# Fitting a nanobody to a fatty acid-binding protein-like target

How can one binding surface satisfy greasy and charged neighbours at once? This site, on a fatty acid-binding protein-like target from Saccoglossus kowalevskii, mixed leucine, valine and phenylalanine side chains with glutamate, lysine and arginine. Burying hydrophobic surface generally favors binding, but burying a charge without a partner is costly.

Target sequence: MAFQGKWKHVNDDDQFDAFLDALGANALAKKVAKEIHPTFEYEKDGDTYIMRFVGFGGPTTRECKFKDGEEFDHPASIIAPGETRKVVAKILSDTAVELKTTSGTPDISEVREVVGEGEMTNTITYGTVSCKRFFKKVTE

Starting nanobody (VHH): QVQLVETGGGLVQPGGSLRLSCTASGFTGRFNISTWYRQAPGKQRELVAVIYSGGNTPNYTDSVRGRFTISRDNTKNMVYLQMNSLKPEDTAVYYCNVNNTDSWGQGTQVTVSS

Folding the sequences together gives this model.
Amino acid sequence: MAFQGKWKHVNDDDQFDAFLDALGANALAKKVAKEIHPTFEYEKDGDTYIMRFVGFGGPTTRECKFKDGEEFDHPASIIAPGETRKVVAKILSDTAVELKTTSGTPDISEVREVVGEGEMTNTITYGTVSCKRFFKKVTE
Amino acid sequence: QVQLVETGGGLVQPGGSLRLSCTASGFTGRFNISTWYRQAPGKQRELVAVIYSGGNTPNYTDSVRGRFTISRDNTKNMVYLQMNSLKPEDTAVYYCNVNNTDSWGQGTQVTVSS
């Protein structure tokens, strides 16, 4: 799976502010979201996919596991803090995965896609607002 | 593994002060970012204060700037929120977080009323 490995956030498109506004983020949360660059890790183990959240370099990593088309618990994020969401992941191809919220908040959908050598986008939609977050692969 | 415990809330009159404390246990390593959030009834949890370990320049939402001070004690793995000149609109459950962990404490209730 081309999306396996560690991916560090680098920047966002010009719709990111509007997306955060739609989520109800205040001005401070928007500033912090632009200043932090989280790292995510994807691993495939048989028919099980492992998604790890590697925050700002703290020693604590949270992970969730999912199978193609099965519902799982997705952790809350600092940008939209709250309760754990339930999400269904769908493997669209070797280069793309879709995540859709099935219950909980925020009710967002995501398409994570490898779009070049060591480059991934996450297209996130809430209601009628979409944005793109850009990631680069961490080598070593 | 990381457990966050918030304390220091209570009932206070407008203009009063409270100091909130956040203890992080089960944590090894460095707090790179420490935050305080609050959640009023029927509202989403909102970020009110942040401090970065590397820069030590705290930042605040406009509604609390000049009244609230976030600080951190690295030797005790504690995060604080000093709240002065409290207003009824500050009434909420307050939550801390460190390093954008997915673990949340139960929070501490702050109630500002006459």

Every structure and every effect on binding described here came from computation, not from experiment. Residues are numbered sequentially along each chain, not by an antibody scheme, and substitutions always refer to the binder.

At the start, binder L47, V50 and N59 lay against the target's helical patch around L28 and V32, and binder Y52 hydrogen-bonded to target E35. CDR1 met target F56 and P59, while CDR3 reached target R62, P75 and I78. Each trial was compared with the working design, the best one up to that point.

## Trial 1

N99->I was predicted to be harmless, with no clear gain. In CDR3, the asparagine had only grazed target G55, F56 and G58, whereas the isoleucine rested against target I78. This new hydrophobic contact was evidently not enough to matter, and the starting sequence remained the working design.

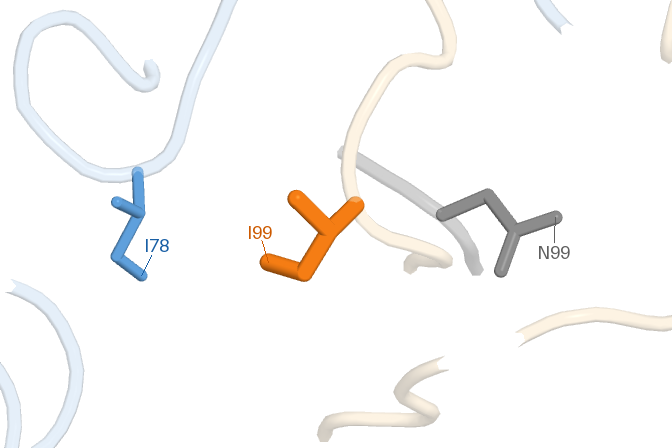
N99->I near target I78, with the old binder laid onto the new pose, the old side chain in gray, the new one in orange and target residues in blue. Throughout, dashed lines are the polar contacts of just the one model drawn; some don't hold up in repeat predictions, and the text doesn't count them.

## Trial 2

N32->I + N99->D + N100->L was expected to enhance affinity. In CDR1, I32 kept the contact with target F56, and in CDR3, D99 lightly brushed target F53 and F56. Position 100 moved from target I78 to those same two phenylalanines. Leucine is a plausible partner for aromatic rings, although no single substitution could be credited. All three entered the working design.

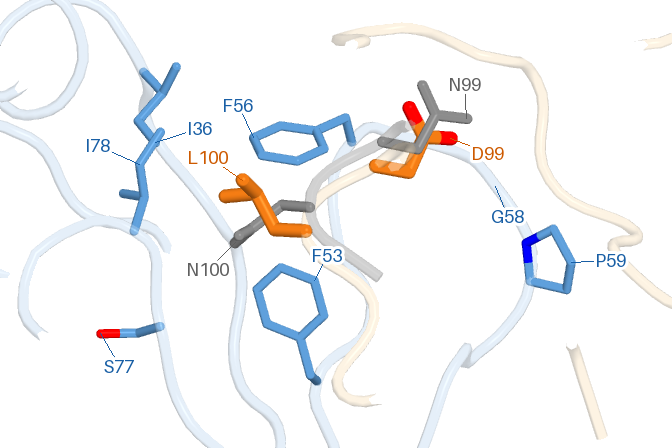
N100->L and N99->D among target residues including F53, F56 and I78.

## Trial 3

With I33->M + V50->G + D102->G, predicted affinity was far lower. The original residues had supported separate parts of the interface: I33 in CDR1 against target F56, V50 in CDR2 against target V32, and D102 in CDR3 against target R62 and P75. The variant could not be placed reliably on the target. Stripping two side chains down to glycine may have removed too much support, and the set was dropped.

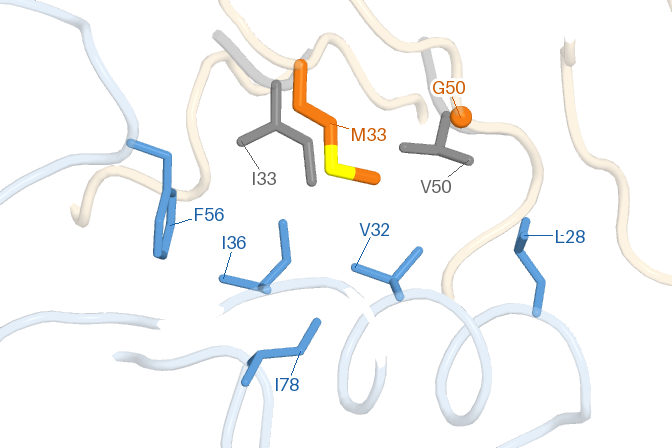
I33->M and V50->G with target L28, V32, I36, F56 and I78.

## Trial 4

T28->L + V50->M + D102->W was predicted to be very harmful and was rejected. Binder position 28, in CDR1, lost its faint contact with target P59, and M50 only skimmed target V32. W102 lay against target F53 and P75 instead of R62 and P75. The binder shifted, bringing its I33 to target I36 but losing the contacts of its Y37, Y52 and N59 with target P81, E35 and L28, respectively. The added bulk may have unseated the wider interface.

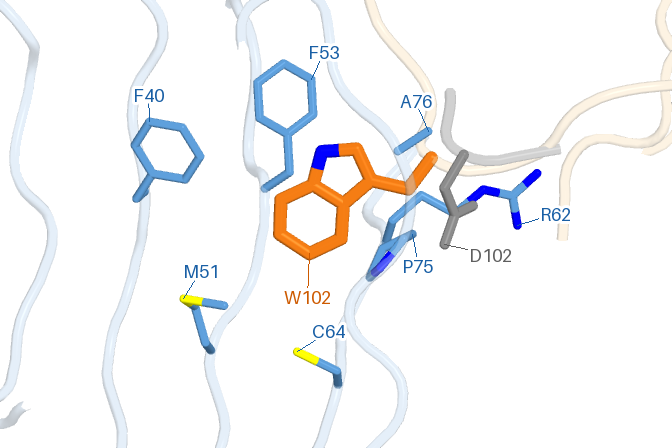
D102->W among target residues including F53, R62, P75 and A76.

## Trial 5

N59->W + D99->I + D102->W was expected to reduce affinity sharply. N59 in CDR2 had rested on target L28, D99 had grazed target F53 and F56, and D102 had met target R62 and P75. No dependable binding mode emerged afterward, so new contacts could not explain the result. Two tryptophans may simply have been too large, and the working design stood.

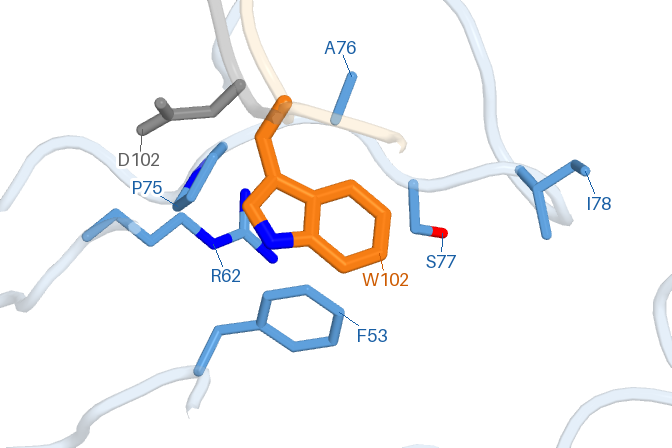
D102->W near target F53, R62, P75 and I78, with the variant laid onto the earlier design's pose.

## Trial 6

I32->M + D99->N + T101->S left predicted affinity essentially unchanged. M32 touched target F56 more lightly than isoleucine had. In CDR3, N99 and S101 had no persistent partners, but their predecessors had only brushed the target, at F53 and F56 for D99 and at T61 for T101. Little seemed to depend on these side chains in this setting, and the set was not kept.

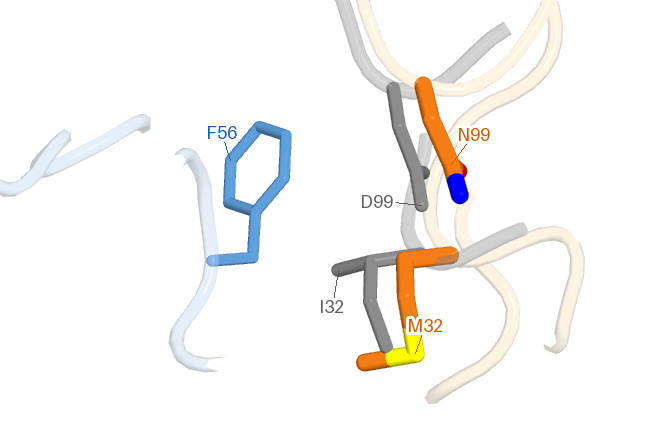
D99->N and I32->M with target F56.

## Trial 7

After I32->E, predicted affinity was higher. Like isoleucine, glutamate lay against target F56, which its methylene groups can do while the charge stays solvated. The gains appeared elsewhere: binder V2 met target T60, binder F27 met target P59, and binder D99 hydrogen-bonded to target T60. The benefit therefore seemed indirect, perhaps through better seating along that target loop. E32 joined the working design.

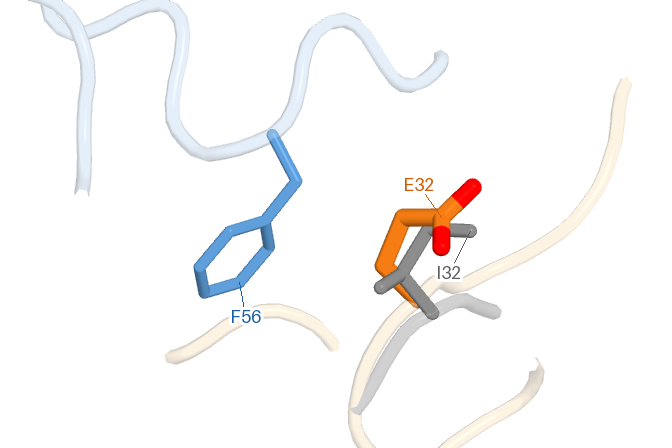
I32->E beside target F56.

## Trial 8

N59->Y + L100->S + D102->T was predicted to be harmful. In the working design, L100 now lay against target F56 and I78 and made a backbone hydrogen bond to target R62, while D102 hydrogen-bonded to the backbone of target A76. The variant bound in another orientation, with Y59 moving from target L28 to P38 and F56, S100 merely grazing target L28, and T102 lacking a stable partner. Weaker CDR3 anchoring may have contributed, and the variant was discarded.

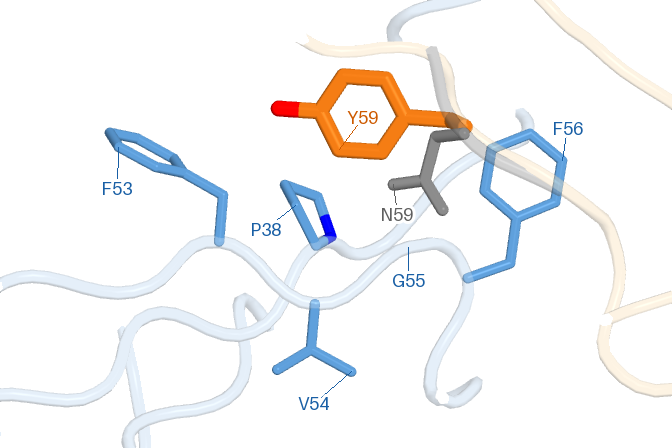
N59->Y near target P38, F53 and F56, with the old binder laid onto the new pose.

## Trial 9

R30->V + N59->D + D102->N was expected to have little effect on affinity. In CDR1, position 30 remained peripheral, just reaching target P59. D59 kept the contact with target L28 and added a salt bridge to target K31, and binder D99 gained a backbone hydrogen bond to target R62. However, N102 traded the hydrogen bond to target A76 for contact with target G82. Gains and losses may have cancelled, and none of the three was adopted.

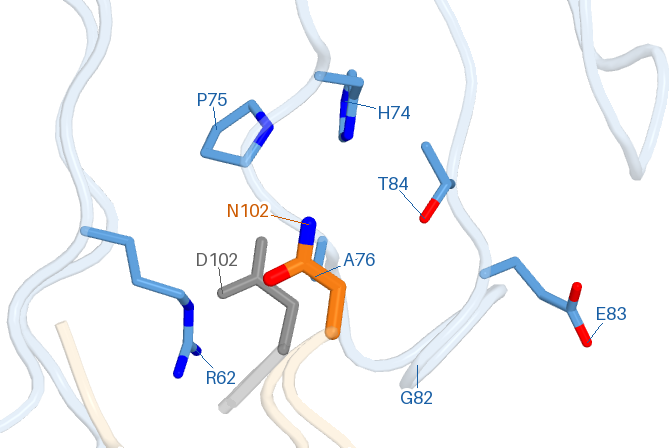
D102->N among target residues including R62, A76 and G82.

## Trial 10

For D99->H + T101->Y + D102->R, predicted affinity fell steeply. H99 gave up target F56 and the hydrogen bond to T60, retaining only a light touch on target I78. Y101 left target T60 and R62 for F53, P75 and S77, and R102 lost target A76. Binder V2 also lost target T60, and binder L100 its backbone bond to target R62. Three larger side chains apparently disrupted the fit of CDR3, and the set was rejected.

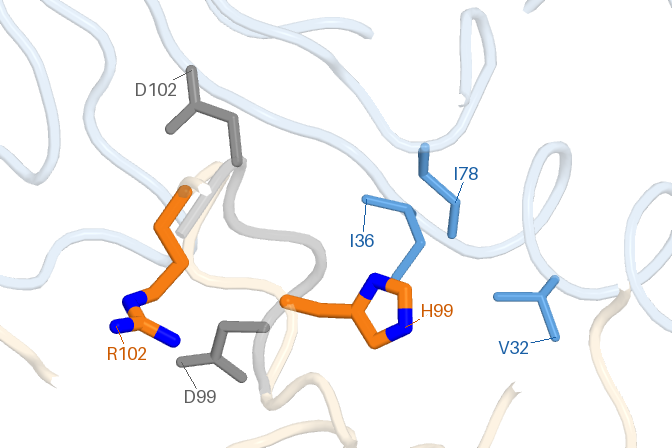
D102->R and D99->H with target V32, I36 and I78, the old binder being laid onto the new pose.

## Trial 11

Y52->H + N59->Y + D99->E was expected to reduce affinity greatly and was not retained. The binder docked differently: H52 met target P81 instead of hydrogen-bonding to E35, Y59 left target L28 for I36 and F56, and E99 left target F56 and T60 to graze L28. Both variants carrying Y59 had changed orientation, which suggested a poor fit for that ring, though neither isolated it.

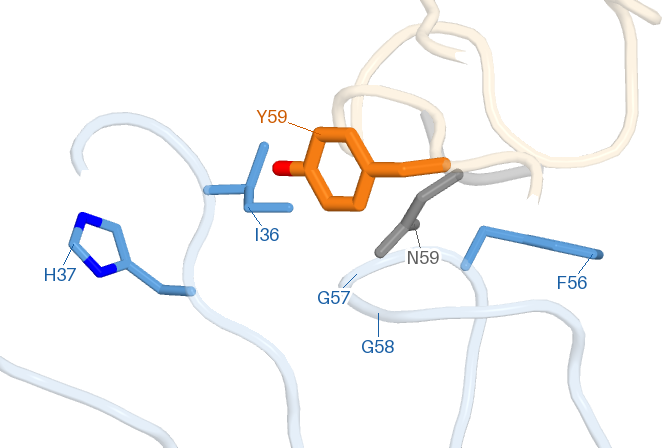
N59->Y near target I36, H37 and F56, with the old binder laid onto the new pose.

## Trial 12

On its own, D102->R was predicted to be harmful. Arginine lay against target P75 and A76 but lost the hydrogen bond to the A76 backbone. Since N102 had also lost that bond in a harmless combination, length or positive charge in the neighbourhood of target R62 may have mattered too. D102 stayed.

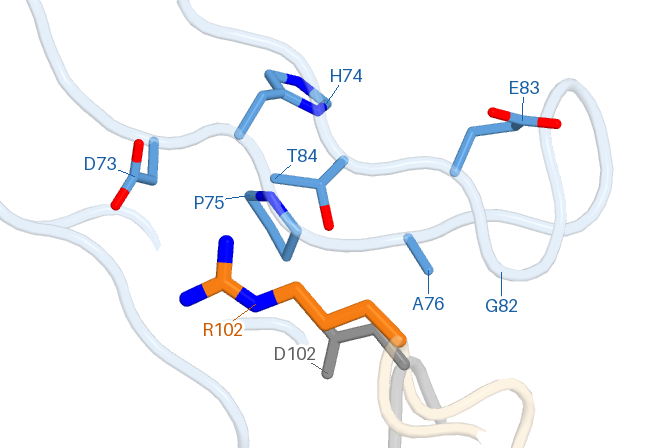
D102->R among target residues including D73, P75, A76 and E83.

## Trial 13

G29->T lowered predicted affinity. This CDR1 glycine had only brushed target P59, and threonine made no lasting contact. Yet binder V2 and D99 both lost target T60, including the hydrogen bond from D99. Glycine permits backbone shapes that other residues resist, so it may have helped position the binder along this loop. It was retained.

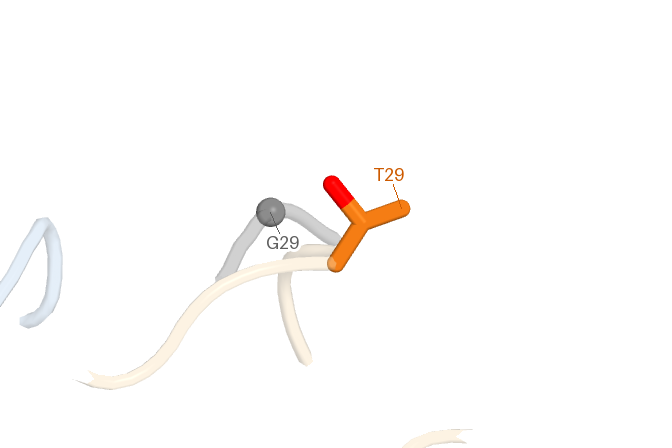
G29->T with the old binder laid onto the new pose and no target residue near enough to draw.

## Trial 14

D99->E was expected to reduce affinity. Aspartate had fitted against target F56 and T60 and hydrogen-bonded to T60, whereas glutamate only skimmed target F53, F56, G58 and T61. Binder V2 lost target T60, and binder D102 no longer nestled against target A76. The charge was the same, so the extra methylene probably spoiled the geometry. The working design kept D99.

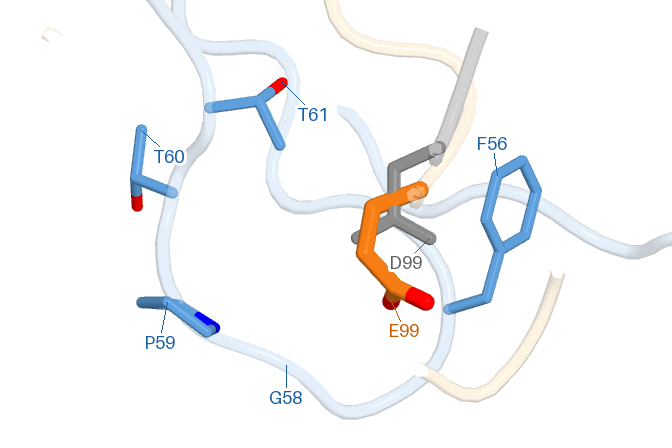
D99->E near target F56, G58, P59, T60 and T61.

## Trial 15

G29->A + Y52->P + T101->R was predicted to be severely harmful. A29 still grazed target P59, but P52 could not replace the tyrosine's hydrogen bond to target E35. Where T101 had fitted against target T60 and R62, R101 put a positive charge near R62, a likely repulsion. Binder V2 and D99 again lost target T60. A hydrogen bond from binder E32 to the target G57 backbone and contact between binder V50 and target L28 did not compensate, and the set was dropped.

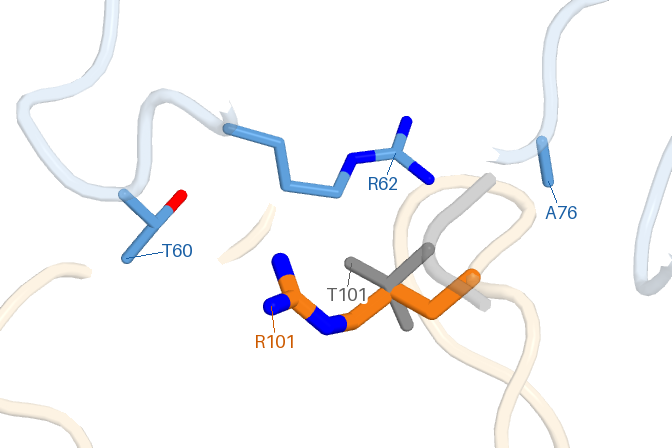
T101->R near target T60, R62 and A76.

## Trial 16

With T28->I + G29->L + V50->I, predicted affinity was much lower. I50 added target L28 to its contact with V32, but positions 28 and 29 lost their light touch on target P59. Binder F27 also lost P59, binder V2 lost target T60, and the hydrogen bond from binder D99 to T60 disappeared. Every replacement of G29 had coincided with losses at target T60, consistent with a structural role for the glycine. The variant was rejected.

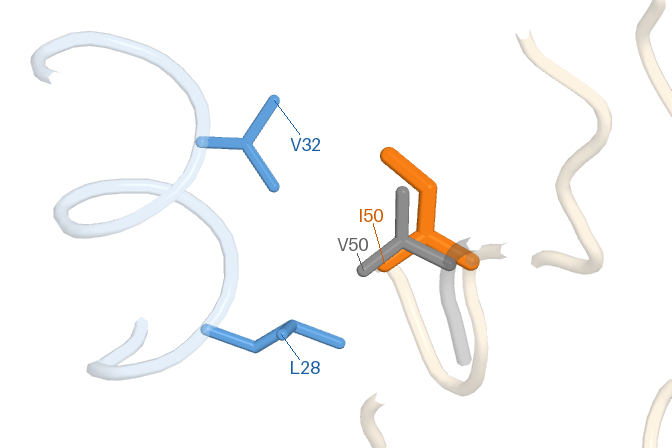
V50->I beside target L28 and V32.

## The final design and the target's preferences

The best design came from trial 7 and differed from the start by N32->E + N99->D + N100->L. Its predicted affinity was far higher, and its interface was modelled with confidence.

Final sequence: QVQLVETGGGLVQPGGSLRLSCTASGFTGRFEISTWYRQAPGKQRELVAVIYSGGNTPNYTDSVRGRFTISRDNTKNMVYLQMNSLKPEDTAVYYCNVDLTDSWGQGTQVTVSS

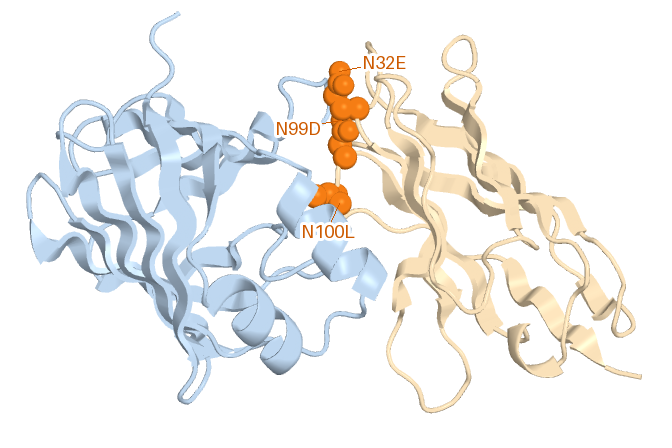
The whole final complex, with the target in pale blue, the binder in pale orange and side chains that differ from the start as orange spheres.

The predictions favored a binder that covered target F56 while staying seated on the target's P59 and T60. Binder E32, I33, D99 and L100 surrounded F56, with the hydrophobic leucine also reaching target I78. Binder F27 covered P59, and binder V2, F31, D99 and T101 met T60. Once the T60 hydrogen bond had formed, short aspartate was preferred to glutamate at binder position 99. Glutamate was preferred to isoleucine at position 32, and glycine to threonine at 29, both apparently for indirect reasons.

On the helical side, the favored design used aliphatic L47 and V50 and compact N59 against target L28, A29 and V32, with the hydrogen-bonding Y52 facing target E35. At the other edge, binder D102 and W104 hydrogen-bonded to the backbone of target A76 and G82, respectively.

The predictions argued against arginine at binder position 102 and, on evidence from combined substitutions only, against arginine at 101, large aromatics at 59 or 102, and replacing Y52. Extra hydrophobic contact was no guarantee of improvement, particularly when it came with the loss of existing hydrogen bonds.